# Exploring a minibinder against AhpD

Our target is alkyl hydroperoxide reductase AhpD, from the PVC group.

Target sequence: MSALESLRDKLPEAAKDLKLNLQAILRPENLTQDQVWGCVLASAFFLGDEALTLALVEEGRANAVTEELIDDARAAASIMGMNTVYYRFRHLVEKESYNSIPPRLRMMRMSQLKTDKATFELMSMSCAALAGCGMCLQAHEATLVQHGISEAGVNDSIRIAAVLSGVKIALSIPA

Starting binder: NDEIIDAIIDFVKRYAKTPEQAITIGQHGFAEYVAELEDLDEEEEDELFYKLYQALKKYIEEKNQ

Computed backbone of the complex, before any changes:
Amino acid sequence: MSALESLRDKLPEAAKDLKLNLQAILRPENLTQDQVWGCVLASAFFLGDEALTLALVEEGRANAVTEELIDDARAAASIMGMNTVYYRFRHLVEKESYNSIPPRLRMMRMSQLKTDKATFELMSMSCAALAGCGMCLQAHEATLVQHGISEAGVNDSIRIAAVLSGVKIALSIPA
Amino acid sequence: NDEIIDAIIDFVKRYAKTPEQAITIGQHGFAEYVAELEDLDEEEEDELFYKLYQALKKYIEEKNQ
């Protein structure tokens, strides 16, 4: 039994639609296989559920996902955990003077990506959706379009985040 | 350095639809660009950030007139 099938078996009958959706999001449609798995893993890391994370990492490795991709997904989730707090503050405080203050939030990983910029940006986009960071979503969408990612591809990254968010909730519900 | 600011402003002009988006997209672009610079110290980063902020504000004000 694959790690994915074991994970799906843990979902309650009430989450039956999520069993189907979890399988469906893994098919490359408007994103490459690496881009799909990048979004899946970054979303799992961002959500922070151990069982979900371990199962998806194991499944990814069984499907030729590289250690480089996994590590970039860790970095994207970590950086977006920081950035979504900061930039939601910048938006929610509604005070222009904060926009003149340098953030001084180091992101040296951005010059040392192990995969590529478009894939990392998609990982970050999925995390921005999970955090509900409107400013982050707008910035990442603009950059993704600049890198040639279609709106359908951007939407795929959001669908992946949405399904995994629901799966995390379903796994936490007592049988 | 000024070439970088001009490039970011050009990107903002193409993609930002609101003043909030202009700030957000511009400062996101700066954060990504600065990560690629190897020889910039903290004071130089702050000065470059402030130059970008002033350029963004100027663009937004000109747009509102």
């Amino acid at each position: 039994m694959s790690a994915l099938e074991s994970l799906r078996d843990k979902l309650p009958e009430a989450a039956k639609d999520l069993k189907l959706n979890l399988q469906a999001i893994l098919r490359p449609e408007n994103l490459t296989q690496d881009q799909v798995w990048g979004c899946v893993l970054a979303s799992a890391f961002f959500l922070g559920d151990e069982a979900l994370t371990l199962a998806l990492v194991e499944e990814g490795r069984a499907n030729a996902v590289t250690e480089e991709l996994i590590d970039d997904a860790r970095a994207a989730a970590s950086i977006m955990g920081m950035n979504t707090v900061y930039y939601r503050f910048r938006h929610l405080v509604e005070k222009e003077s904060y926009n003149s203050i340098p953030p001084r939030l180091r992101m040296m990983r951005m010059s040392q990506l192990k995969t590529d910029k478009a894939t990392f940006e998609l990982m970050s986009m999925s995390c921005a959706a999970l955090a509900g960071c409107g400013m982050c979503l707008q910035a990442h969408e603009a950059t993704l379009v600049q890198h040639g990612i279609s709106e359908a591809g951007v939407n795929d990254s959001i669908r992946i985040a949405a399904v995994l968010s629901g799966v995390k909730i379903a796994l936490s519900i007592p049988a | 350095n000024d070439e970088i600011i001009d490039a970011i402003i050009d990107f903002v002009k193409r993609y930002a639809k609101t003043p909030e988006q202009a700030i957000t997209i511009g400062q996101h672009g700066f954060a990504e660009y600065v990560a690629e610079l190897e020889d910039l110290d903290e004071e130089e980063e702050d000065e470059l950030f402030y130059k970008l902020y002033q350029a963004l504000k100027k663009y937004i004000e000109e747009k509102n007139q």

Every structure and outcome here is a prediction, with no measurement behind it.

## T24N

So, the T24N mutant versus the starting binder: the mutant is predicted to bind tighter. On binder helix 2, threonine rests against target M135. Asparagine keeps that contact and hydrogen-bonds to the M135 backbone, which plausibly outweighs binder E20 losing its bond to target H91. This mutant becomes the reference, the best design so far, on which we build.

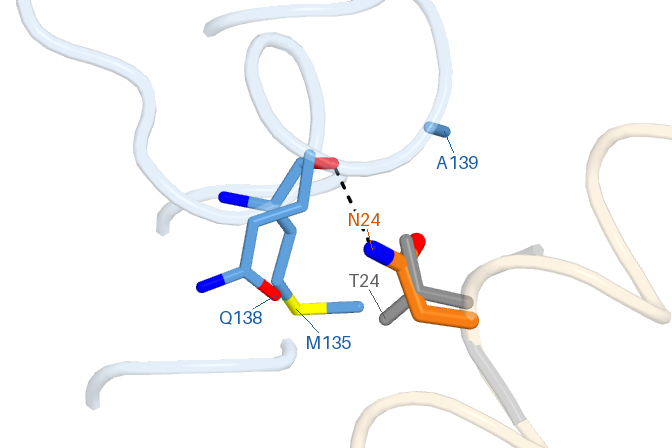
T24N beside target M135, Q138 and A139, with the old side chain gray, the new one orange and target residues blue. The close-ups each come from a single predicted structure, whose polar contacts are dashed; the description keeps to bonds found in a majority of the models.

## A31Q + E32M + A35G

If the binder undergoes A31Q + E32M + A35G, its complex is expected to form about as readily. Q31 gains hydrogen bonds to target N83 and Y87, and M32 removes a negative charge near target E121. But G35 gives up alanine's packing with target M110 and backbone bond to S111, so gains and losses may cancel. The reference stays.

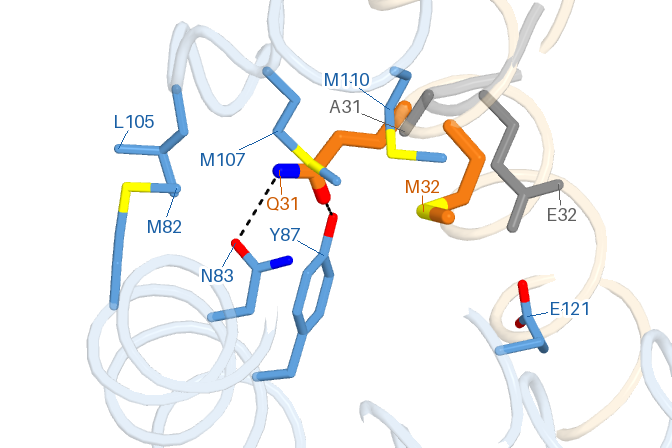
E32M and A31Q among target N83, Y87, M107, M110 and E121.

## Q27K + A31G

The Q27K + A31G change seems to hurt predicted binding badly. In the reference, Q27 hydrogen-bonds to target R90 and the N99 backbone. A lysine might be repelled by that arginine, and glycine might loosen helix 2, but the mutant cannot be placed reliably enough to tell.

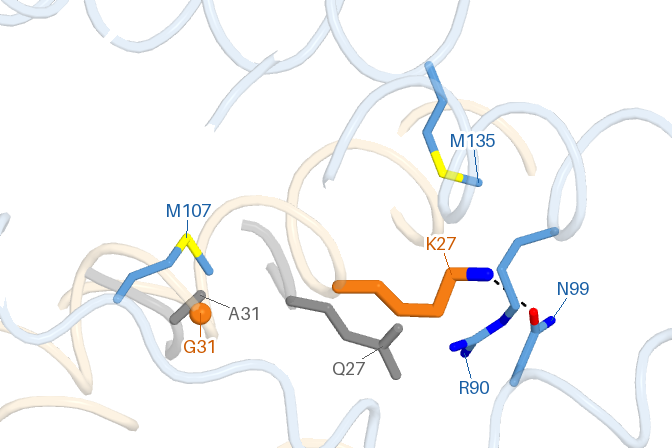
Q27K and A31G with target R90, N99, M107 and M135.

## F11Y + N24L

Now F11Y + N24L versus the reference: modelled binding is far weaker. Tyrosine adds a hydroxyl where helix 1 meets target A142 and Q146, and leucine cannot make asparagine's side-chain hydrogen bond. With no trustworthy complex, either could be responsible.

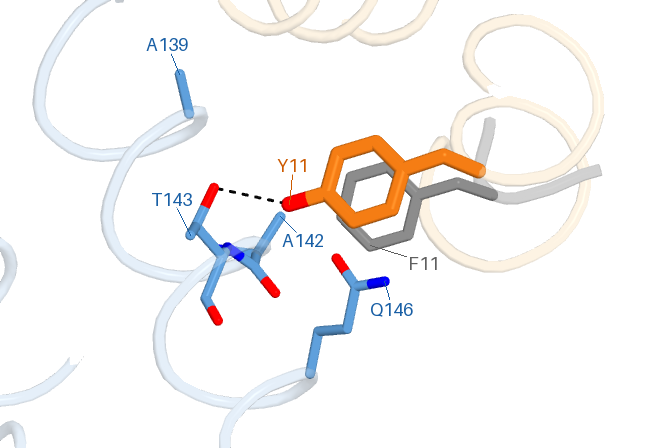
F11Y with target A139, A142, T143 and Q146.

## F11L

With F11L alone, the complex is expected to form less readily. Leucine still meets target A142 and Q146, though perhaps less snugly in this setting. Meanwhile, binder N24 switches its hydrogen bond from the target's M135 backbone to Q138, and binder I23 leaves target N99. We keep F11.

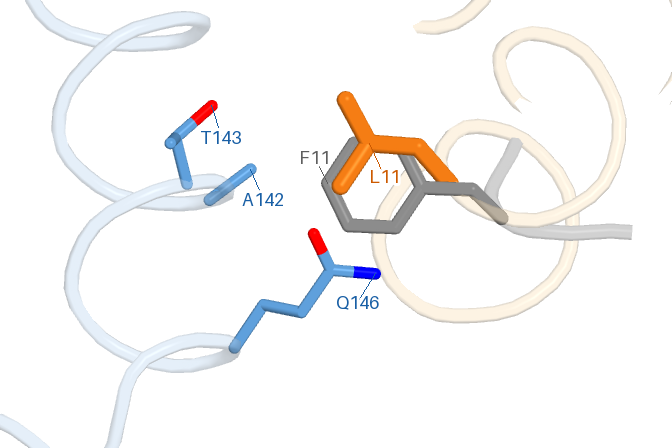
F11L beside target A142, T143 and Q146.

## Q27W + A31I

The Q27W + A31I pair seems to do great harm to predicted binding, and no dependable arrangement emerges. Both replacements add hydrophobic bulk to helix 2. Tryptophan probably fits poorly where glutamine bonds to target R90 and N99, although its effect is not isolated.

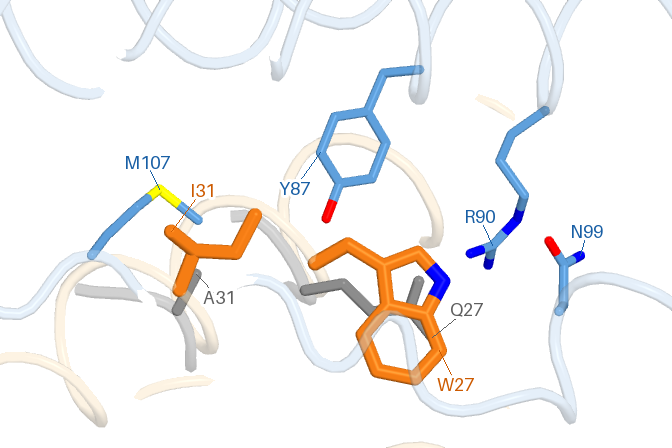
Q27W and A31I with target Y87, R90, N99 and M107.

## H28K + A35H + F49Y + Y53T

So, H28K + A35H + F49Y + Y53T against the reference: the mutant is predicted to bind more weakly. K28 forms a salt bridge with target E121, and Y49 hydrogen-bonds to target R90 and N99. However, H35 loses the backbone bond to target S111, and the short T53 loses tyrosine's bond to target E96. The new polar contacts apparently do not cover the losses.

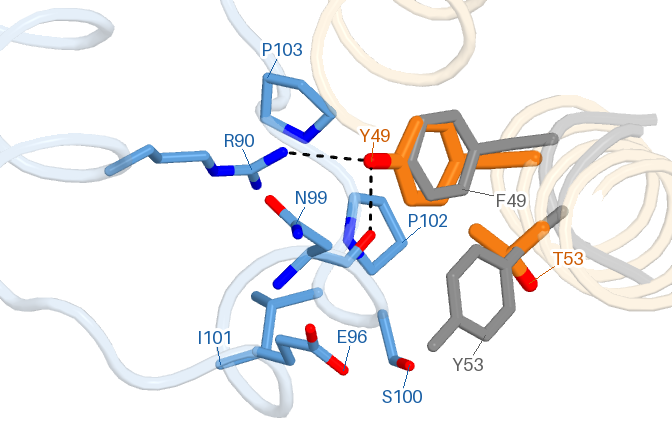
F49Y and Y53T near target R90, E96 and N99 through P103.

## F11L + I25H + F49L + Y50F

If we make F11L + I25H + F49L + Y50F, the complex is expected to form far less readily. On helix 3, F49 lies along target S100 through P103, whereas L49 reaches only P103, and F50 slips off target P102. H25 adds contact with target A139, but L11 loses target A142. Thinner packing at both patches is a likely cause.

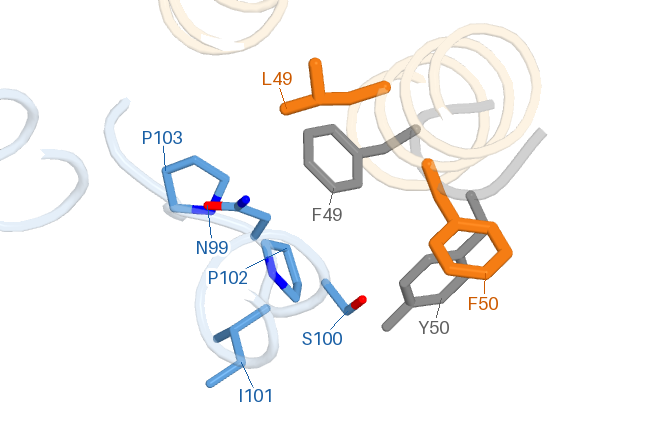
F49L and Y50F along target N99 through P103.

## Y15Q + H28V + E42D + F49H

The Y15Q + H28V + E42D + F49H change seems to help predicted binding. H28 hydrogen-bonds to target E121 and T143; valine instead nestles among target Y87, M135 and A139, a surface that may suit a compact hydrophobic group. The other replacements shed contacts: Q15 keeps target A142, D42 its salt bridge to target R106, and H49 target P102 and P103. Binder N24 shifts its bond to target Q138. No replacement can take sole credit, and all four enter the reference.

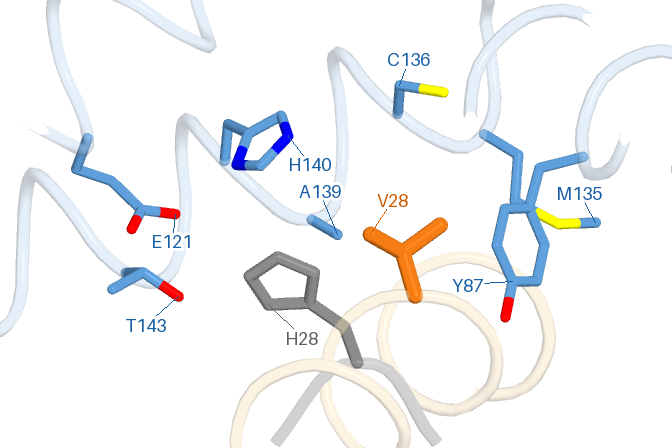
H28V amid target Y87, E121, M135, A139 and T143.

## E20K + A31Q + A35G

Next, E20K + A31Q + A35G versus that new reference: computed binding is tighter. Where alanine only grazes the surface, Q31 hydrogen-bonds to target N83, Y87 and the L105 backbone, a natural role for an amide that both donates and accepts. K20 and G35 make little contact. A31Q + A35G brings no net gain in the earlier mutant with E32M, so the surrounding sequence appears to matter. We carry all three forward.

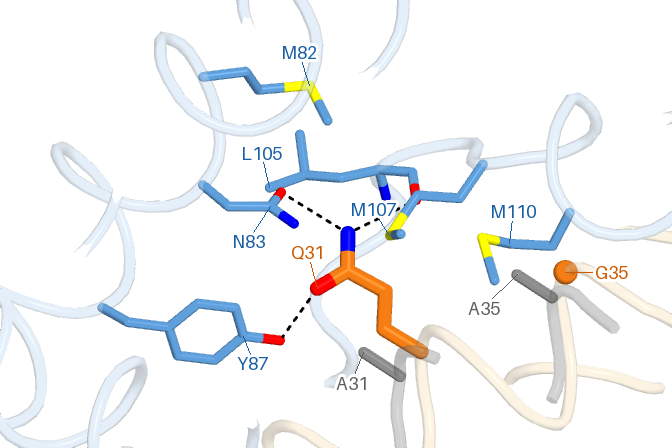
A31Q and A35G near target N83, Y87, L105, M107 and M110.

## F11V + K20R + I23L + N24E

With F11V + K20R + I23L + N24E, the complex is predicted to form much less readily. The small V11 largely loses target A142, T143 and Q146, while L23 stays peripheral. R20 and E24 hydrogen-bond to target H91, but position 24 lets go of target Q138. Reaching H91 seems poor compensation.

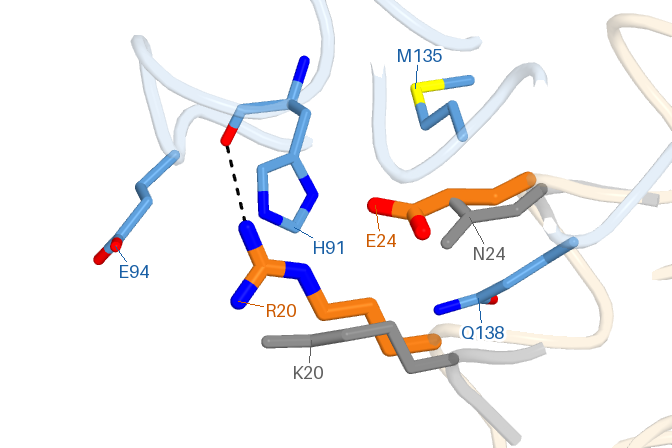
N24E and K20R with target H91, E94, M135 and Q138.

## N24L + Y53N

The N24L + Y53N change seems to hurt modelled binding severely. Leucine retains target M135 but loses the hydrogen bond to Q138. N53 bonds to the target's N99 backbone, yet surrenders tyrosine's packing and its bond to target E96. Both the lost amide and the lost ring may contribute.

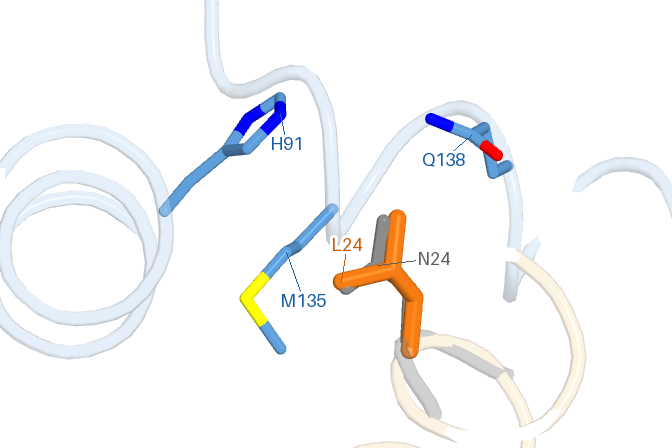
N24L beside target H91, M135 and Q138.

## Q15Y + I25M

So, Q15Y + I25M versus the reference: they are predicted to bind about the same. Y15 adds contact with target Q146, while M25 keeps target Q138 and trades A142 for A139. This looks like an even exchange of packing, and the reference stands.

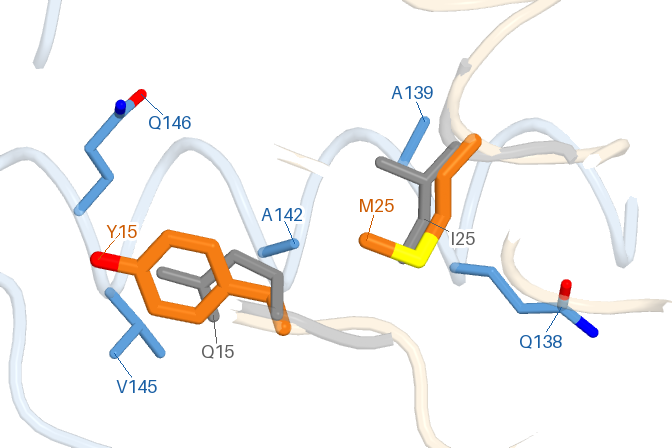
I25M and Q15Y near target Q138, A139, A142, V145 and Q146.

## N24H + E32I + D46Q

If the binder takes on N24H + E32I + D46Q, its complex is expected to form less readily. Histidine preserves the hydrogen bond to target Q138. I32 removes the like charge near target E121 but withdraws from M110, and neutral Q46 loses the salt bridge to target R104. Those losses may explain the decline.

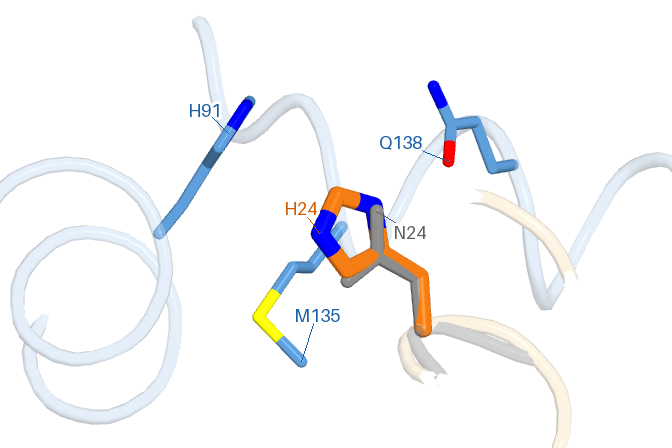
N24H beside target H91, M135 and Q138.

## F11Y + E36R

The F11Y + E36R pair seems to cost a great deal of predicted affinity. Y11 gains hydrogen bonds to target A142 and T143, but R36 turns a salt bridge with target K117 into a meeting of positive charges. Repulsion is a reasonable suspect, though both mutants containing F11Y fare very poorly, so tyrosine may share the blame.

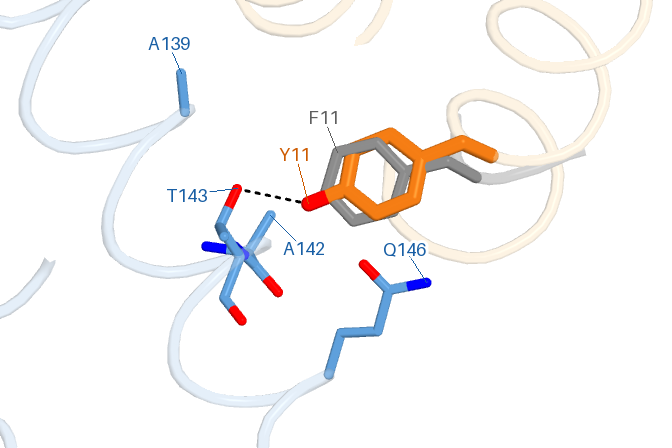
F11Y with target A139, A142, T143 and Q146.

## F11L + G29T

Now F11L + G29T against the reference: the mutant is predicted to bind tighter. L11 keeps target A142 and Q146, and T29 brushes target A139 and T143, where glycine has no steady contact. Binder Q15 gains target V145, and binder F30 and Q31 gain target P103. F11L alone is unfavorable in an earlier reference, so threonine or the intervening replacements may let the helices settle differently. Both join the reference.

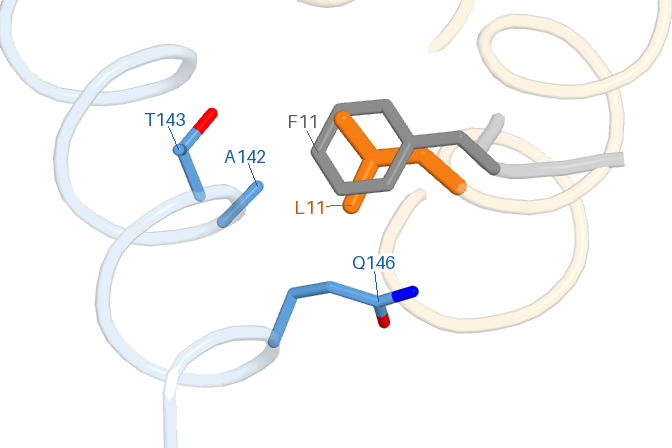
F11L beside target A142, T143 and Q146.

## R14E + Q27N + E36V

With R14E + Q27N + E36V, the complex is expected to form far less readily. Position 14 hardly engages the target either way. The shorter N27 bonds to target R90 instead of the N99 backbone, and V36 keeps target M110 but loses the K117 salt bridge. Losing those polar anchors probably matters most.

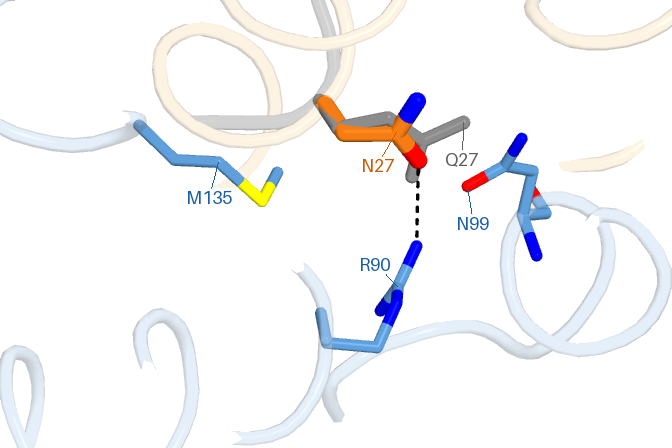
Q27N with target R90, N99 and M135.

## L11S + R14Q + Y53Q

The L11S + R14Q + Y53Q change seems to hurt computed binding. Q14 stays at the margin, while S11 and Q53 exchange packing for hydrogen bonds, to target Q146 and the N99 backbone respectively. Such bonds compete with water and may not repay the lost nonpolar contact. The reference stays.

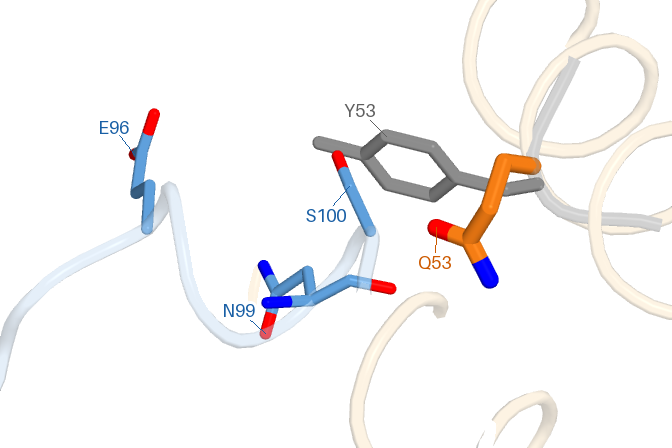
Y53Q near target E96, N99 and S100.

## What this target wants

The best design overall carries F11L + Y15Q + E20K + T24N + H28V + G29T + A31Q + A35G + E42D + F49H, and its predicted binding is far better than that of the start.

Final binder: NDEIIDAIIDLVKRQAKTPKQAINIGQVTFQEYVGELEDLDDEEEDELHYKLYQALKKYIEEKNQ

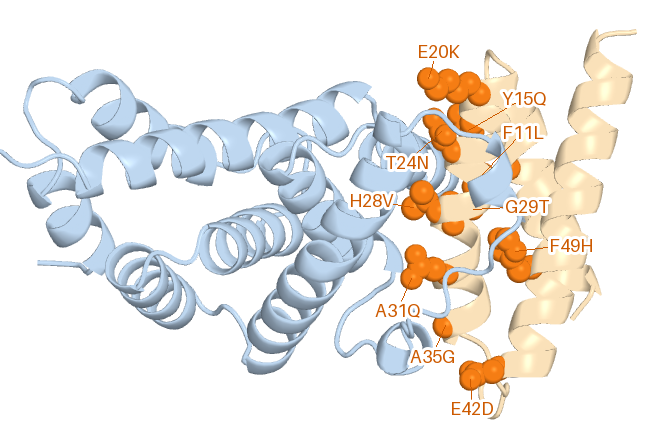
The final complex, with the target pale blue, the binder pale orange and side chains that differ from the start as orange spheres.

The predictions favor an interface centered on binder helix 2, with well-placed amides: N24 for target Q138, Q27 for the target's N99 backbone, and Q31 for target N83, Y87 and L105. Among them, compact V28 meets target Y87, M135 and A139.

On the flanks, they favor a sizeable nonpolar residue at binder position 11 against target A142 and Q146, here leucine accompanied by T29, and rings at binder 49 and 53 along target N99 through P103. Acidic residues at binder 36, 42 and 46 answer target K117, R106 and R104 respectively.

Most of this evidence comes from combined replacements, so the individual preferences are inferences. With that caution, the predictions favor avoiding tyrosine or small side chains at binder position 11, leucine or glutamate at 24, departures from glutamine at 27, loss of the acids at 36 and 46, and loss of the rings at 49 and 53.